# Nanobody mutations against a bacterial DUF4304 protein

This site on a bacterial DUF4304 domain-containing protein mixed aromatic and aliphatic side chains with arginines and other polar groups. A binder had to cover the hydrophobic surface without leaving buried polar groups unpaired.

Target sequence: MSAKGRELIDSALVPTHVKRPPKKPRFNYIVGFETRWHGGFFYFVAKYASPGPHASSPFFAQPFARFAYQGDGRFRLAYMRHTGQWWEIRSGIDMNEALEIVRQGGLFSP

Starting nanobody: EVQLVESGGGLVQPGGSLRLSCTASGMIGSIIEMGWYRQAPGNQRELAATIVLGRFEIYADSVKGRFTISRDKNTVYLQMNSLKPEDTAVYYCHLLERLAPLVYPDYWGQGTQVTVSS

Predicted complex (target, then binder):
């Protein structure tokens, strides 16, 4: 899981989403990705720069995709809603299928 | 400004069917979620069904197998079959728009009453 997650980050997520910092940044912008294990879940986490005048920190992290192993090489895949709630959008899918959904973006495009 | 126009509510006997529709206009960004929430008297508003990215249908457990959500362009439909008295609620169309990274305004319809009684 971690090795395949790192491969997805390096080969797809960073090249697609990590750009030069804006000259006049007005909004949060992505600066990188990491993976995290917590509570039996595997997460993709986006890292953002916070250029706004009221930011409590220059950077913050936002989990955006969550994998739960359900046995037999199958996974449940969830995305982080704007409310902070995780919603499962697929279950019973293999690792490659789950990684492809994250790669395609939309929900998983910070 | 996003506008949501709902129709299709009404009174029906248990076991009956209704079809709700909701048409959205005025979006500037992309649609992330579009679907239906419901609120019965004395309860909080809860998800009934929604389509995420036009691809991933999510249903509340209480309606799985009885309700079918579908989308055609900017219109979402909720086909409600085998209706039960417990399905009595005001049904609200919901749309989540993405304007920019981490900027996700949501919009709600005015609601349409569904009443299931013998």
């Amino acid at each position: 899981m971690s090795a395949k997650g790192r491969e997805l980050i390096d080969s797809a997520l960073v090249p697609t989403h990590v750009k030069r910092p804006p000259k006049k940044p007005r909004f949060n912008y992505i600066v990188g990705f990491e993976t995290r294990w917590h509570g039996g879940f595997f997460y993709f986490v986006a890292k953002y720069a916070s250029p706004g005048p009221h930011a409590s920190s220059p950077f913050f992290a936002q989990p955006f995709a969550r994998f739960a192993y359900q046995g037999d090489g199958r996974f449940r895949l969830a995305y982080m809603r704007h409310t902070g709630q995780w919603w499962e959008i697929r279950s019973g899918i293999d690792m490659n299928e789950a990684l492809e959904i994250v790669r395609q973006g939309g929900l998983f495009s910070p | 400004e996003v506008q949501l126009v709902e129709s299709g509510g009404g009174l029906v006997q248990p076991g009956g069917s209704l079809r709700l529709s909701c048409t959205a206009s005025g979006m500037i960004g992309s649609i992330i979620e579009m679907g239906w929430y419901r609120q019965a008297p004395g309860n909080q508003r809860e998800l009934a069904a929604t389509i995420v990215l036009g691809r991933f249908e999510i249903y509340a457990d209480s309606v799985k197998g009885r309700f079918t959500i579908s989308r055609d362009k900017n219109t979402v439909y909720l086909q409600m079959n085998s209706l039960k008295p417990e399905d009595t609620a005001v049904y609200y169309c919901h749309l989540l728009e993405r304007l920019a990274p981490l900027v996700y305004p949501d919009y709600w319809g005015q609601g349409t009453q569904v009443t299931v009684s013998s």

In the starting model, the binder's CDR2 covered the area around target W87 and L107, CDR1 paired with target R81, and CDR3 reached target Y48, F60 and H82. All structures and binding effects were computed, not measured. Each mutant was built on and compared with the baseline, the best design so far. Numbering is sequential along each chain, and mutations always refer to the binder.

## V52Y+L102I+Y104P

Binder V52 lay against target Y79 and L107, L102 against target Y48 and F60, and Y104 against target H82. For this mutant, predicted binding was far lower. No reliable complex emerged; tyrosine may have crowded position 52, or proline distorted CDR3.

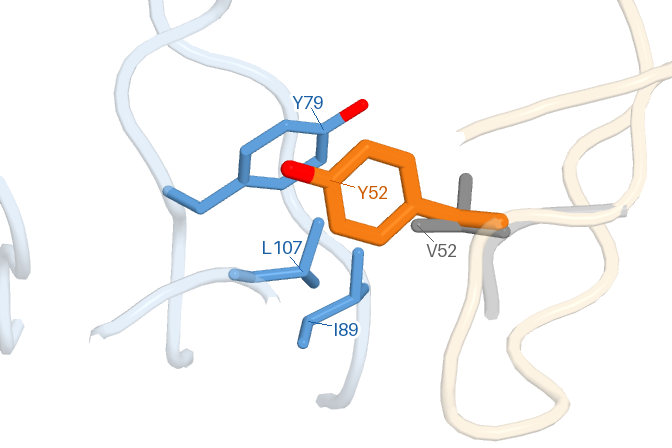
V52Y overlaid on the earlier pose, with the old side chain gray, the new one orange, and target Y79, I89 and L107 blue. Throughout, dashed lines are the polar contacts of just the one model drawn; the text counts only contacts that most of the models share.

## V52L+L96V

This pair enlarged V52, beside target Y79 and L107, and shortened L96, on target H82. Its computed effect on binding was favorable, and it became the baseline. L52 kept its partners and added target W87, while V96 retained H82. Leucine plausibly filled the space better, although neither mutation was tested alone.

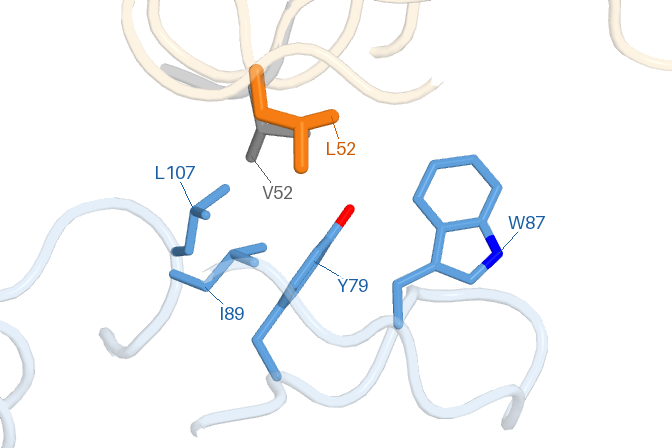
V52L among target Y79, W87, I89 and L107.

## F56E+V96H

Binder F56 rested on target I89, R90 and L107, and V96 on target H82. Versus the baseline, the mutant was predicted to bind far worse. Its placement was uncertain, perhaps because polar groups had replaced hydrophobic packing.

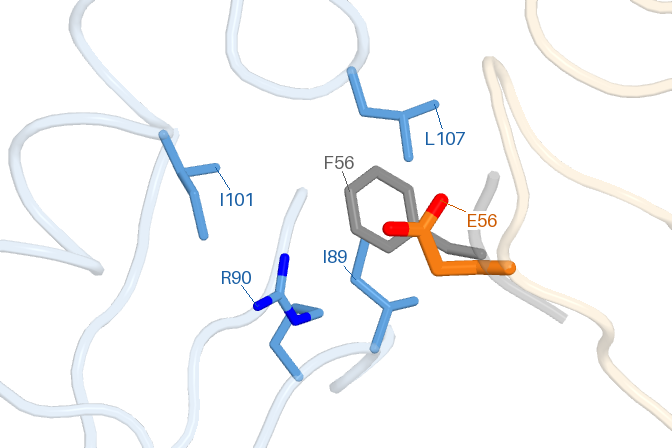
F56E with target I89, R90, I101 and L107.

## R55W+R98H

Binder R55 hydrogen-bonded to target Q104, and R98 to the backbone of target P110. The mutant's modelled binding was judged much worse. It had no dependable pose, and neither ring seemed likely to reproduce arginine's flexible reach.

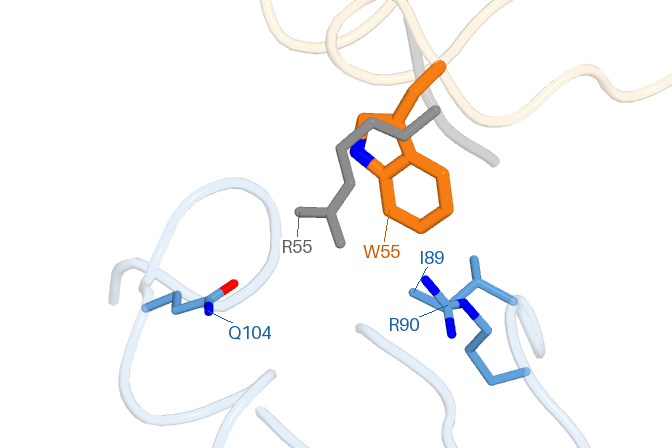
R55W with target I89, R90 and Q104.

## L52M+F56Y+Y104F

Binder L52 touched target Y79, W87 and L107; F56 touched target I89, R90 and L107; and Y104 touched target H82. Against the baseline, the mutant's predicted hold was looser. The replacements kept those partners, but binder R55 lost its hydrogen bond to target Q104, possibly through a small CDR2 shift.

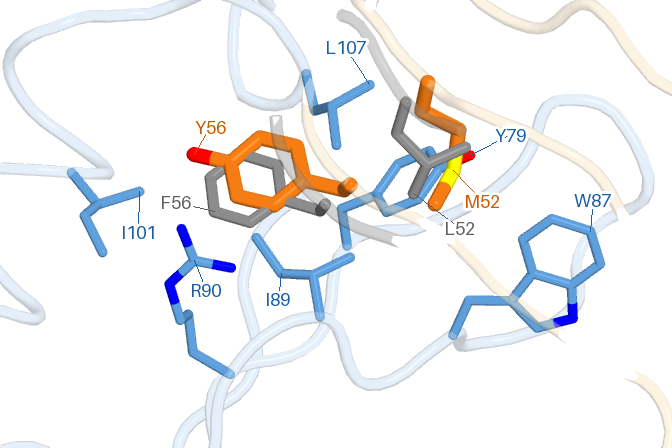
L52M and F56Y with target Y79, W87, I89, R90 and L107.

## T50W+R55L

Binder T50 sat against target W87, while R55 bonded to target Q104. Predicted binding for this pair was far lower. No convincing complex formed; tryptophan may have collided with W87, and leucine could not supply the hydrogen bond.

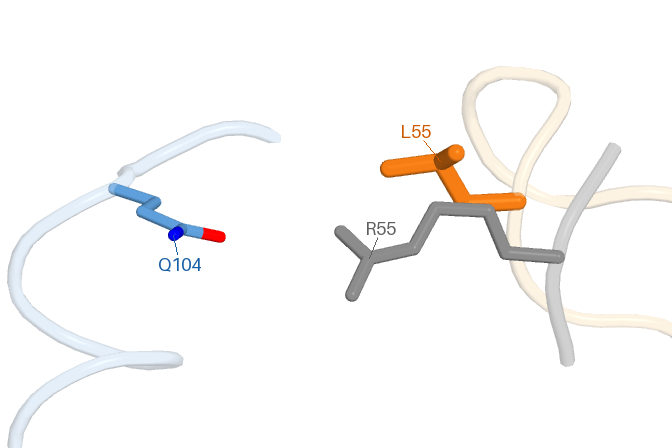
R55L with target Q104.

## E33D+P101M+L102V

Binder E33 hydrogen-bonded to target Y79 and formed a salt bridge with target R81. P101 grazed target P110, and L102 contacted target Y48 and F60. The computed effect on binding was strongly unfavorable. The pose was unresolved, and the shorter aspartate and valine may have fallen short of their partners.

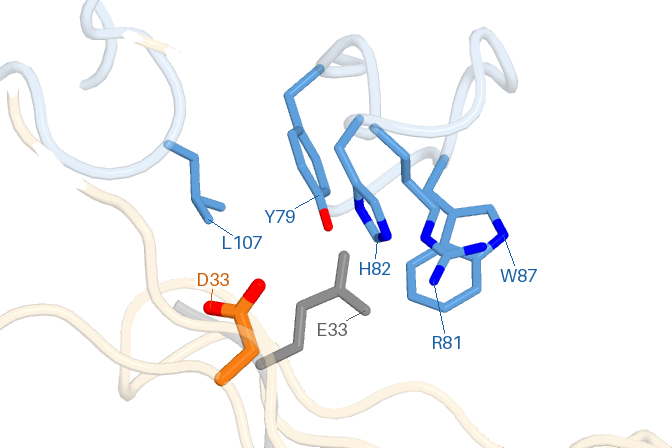
E33D overlaid on the earlier pose, with target Y79, R81 and W87.

## P101I+V103R+D106E

Binder P101 only brushed target P110, and V103 and D106 had no stable partners. The mutant was predicted to bind better than the baseline and replaced it. Binder I101 packed against target I30 and Y48, while E106 contacted and hydrogen-bonded to target H82. R103 stayed unengaged, and binder E33 gained packing with target W87. Longer reach at positions 101 and 106 probably helped, although the contributions were not separated.

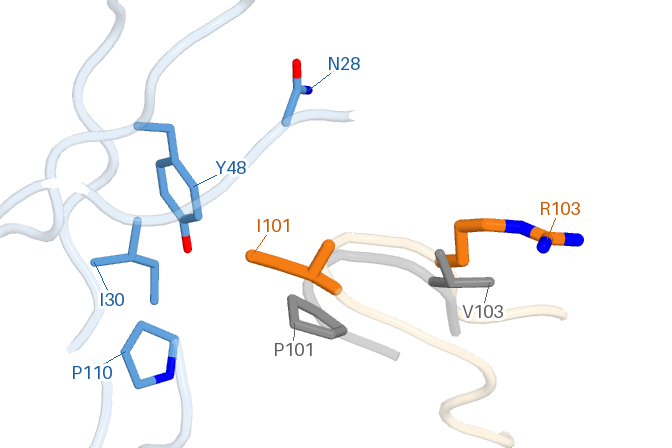
P101I and V103R with target N28, I30, Y48 and P110.

## E33V+Y104S

Binder E33 engaged target Y79, R81 and W87, and Y104 leaned on target H82. Modelled binding was judged far worse. No trustworthy pose remained, consistent with removing both a salt-bridging carboxylate and an aromatic surface.

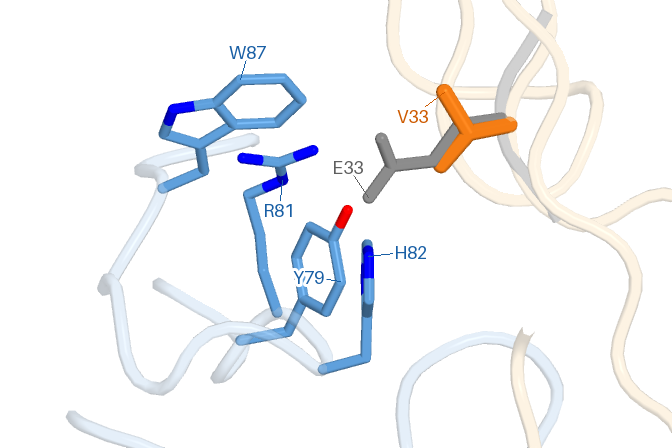
E33V overlaid on the earlier pose, with target Y79, R81, H82 and W87.

## I31F+V96D+E106Q

Binder I31 lacked a consistent contact, whereas V96 and E106 both met target H82. The mutant's expected hold was much looser. It could not be placed reliably; burying aspartate and neutralizing glutamate near H82 may both have been costly.

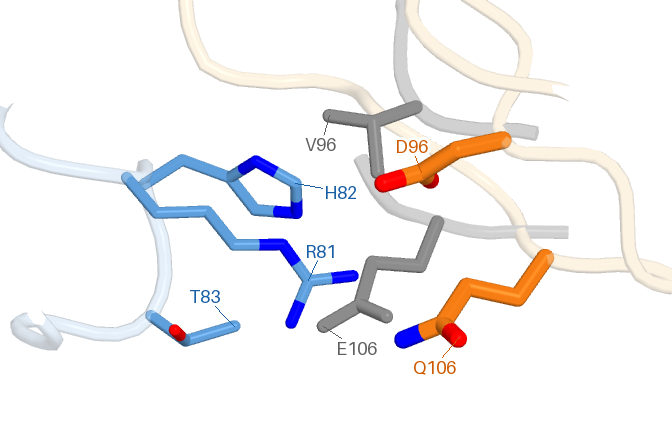
V96D and E106Q with target R81, H82 and T83.

## L52V+I101P+E106D

These reversions replaced binder L52 (on target Y79, W87 and L107), I101 (on target I30 and Y48) and E106 (bonded to target H82). Predicted binding was lower. V52 kept the same partners, but P101 only skimmed target Y48 and P110, and D106 scarcely reached H82. CDR2 contacts also shifted. The pattern again suggested that the longer side chains fitted better.

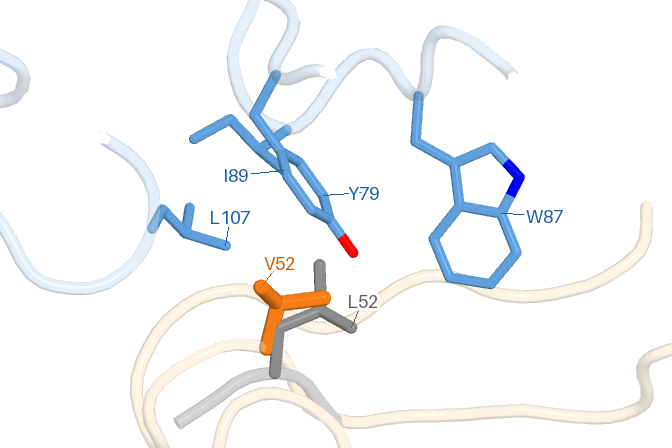
L52V with target Y79, W87, I89 and L107.

## I101W+Y104L

Binder I101 contacted target I30 and Y48, and Y104 contacted target H82. The computed effect on binding was unfavorable. W101 hydrogen-bonded to target Y48 and packed against it and P110, while L104 retained H82. However, binder L102 lost target F60, and binder R98 moved its bond from the backbone of target P110 to that of G106. The bulky indole may have displaced its neighbors.

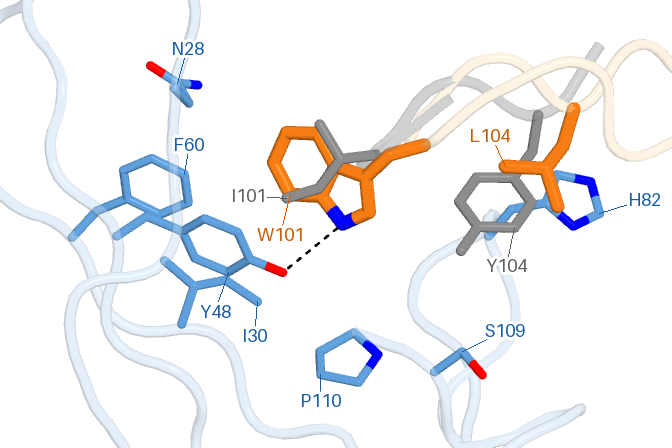
I101W and Y104L with target I30, Y48, F60, H82 and P110.

## I32V+L102I+E106Q

Binder I32 grazed target L107, L102 touched target F60, and E106 bonded to target H82. Versus the baseline, the mutant was predicted to bind far worse. V32 kept the marginal contact, but I102 and Q106 disengaged, suggesting that leucine's shape, glutamate's charge or both mattered.

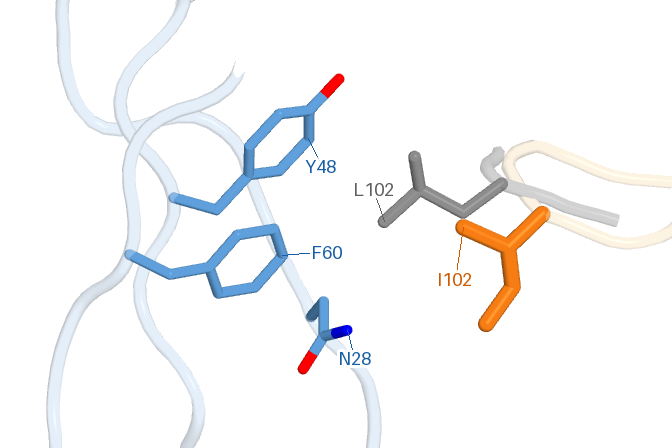
L102I with target N28, Y48 and F60.

## I32E+I101P

Binder I32 lay at the edge of target L107, and binder I101 against target I30 and Y48. Modelled binding was judged much worse. E32 still grazed L107, and P101 only brushed target P110. Binder Y37 gained a hydrogen bond to target R81, while binder E33 lost target W87. Reduced packing and an added charge beside E33 were plausible causes.

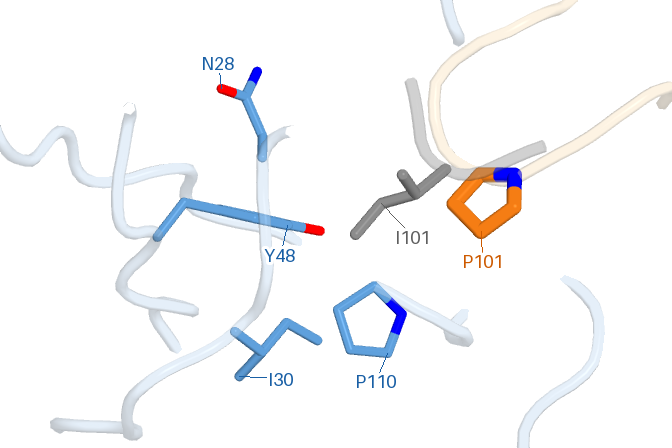
I101P with target N28, I30, Y48 and P110.

## E57T+P105A

Neither binder E57 nor P105 contacted the target consistently. The mutant's predicted hold was firmer, and it became the baseline. T57 and A105 also lacked stable partners. Binder I58 moved from target I89 to W87, and E106 lost its packing against target H82 but kept the hydrogen bond. These contacts did not explain the gain.

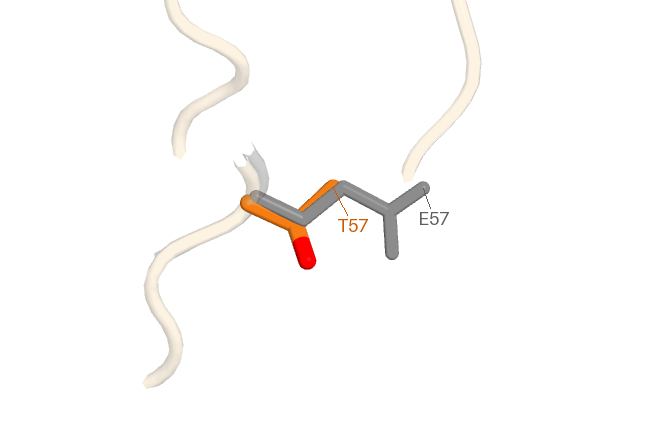
E57T, with no target residue near enough to draw.

## V96Y+L102Y+Y104H

Binder V96 and Y104 packed against target H82, and L102 against target Y48 and F60. Predicted binding was far lower. Y96 retained H82, Y102 kept only Y48, and H104 disengaged. Binder E33 and I101 lost target W87 and Y48, respectively, suggesting that the added rings crowded the interface.

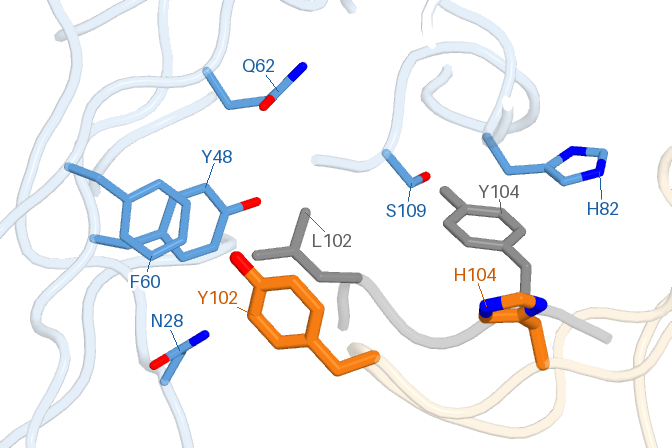
L102Y and Y104H with target Y48, F60, Q62 and H82.

## R98N+L102G

Binder R98 bonded to the backbone of target P110, and L102 covered target Y48 and F60. The computed effect on binding was strongly unfavorable. Neither replacement held a contact, and binder I101 lost target Y48. Both new residues were probably too short to secure CDR3.

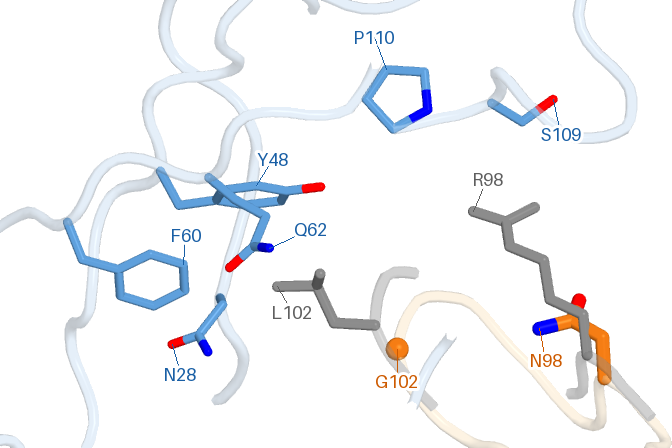
L102G and R98N with target Y48, F60, S109 and P110.

## Final design: V52L+E57T+L96V+P101I+V103R+P105A+D106E

The best design had a confidently modelled interface and was predicted to bind far better than the starting nanobody.

Final sequence: EVQLVESGGGLVQPGGSLRLSCTASGMIGSIIEMGWYRQAPGNQRELAATILLGRFTIYADSVKGRFTISRDKNTVYLQMNSLKPEDTAVYYCHLVERLAILRYAEYWGQGTQVTVSS

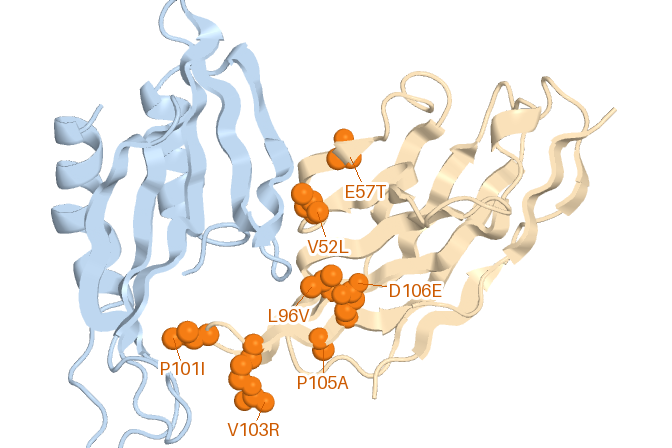
The final complex, with the target pale blue, the binder pale orange, and side chains that differ from the start as orange spheres.

## What the predictions favored

The predictions favored closely fitted hydrophobic side chains. Binder L47, T50, L52, L53, F56 and I58 covered the patch around target W87 and L107, with leucine preferred at 52 and phenylalanine at 56. In CDR3, aliphatic I101 and L102 met the target's Y48 and F60 patch, while compact V96 and aromatic Y104 lay against target H82.

The favored polar contacts came from long, charged side chains: binder E33 to target Y79 and R81, R55 to target Q104, R98 to the target P110 backbone, and E106 to target H82.

Because mutations came in groups, preferences at single positions remained inferences. Within that limit, the predictions argued against shortening or neutralizing those charged residues, placing large rings at binder positions 50, 52, 96, 101 or 102, introducing acids at 32, 56 or 96, and replacing L102 or Y104, even with similar side chains.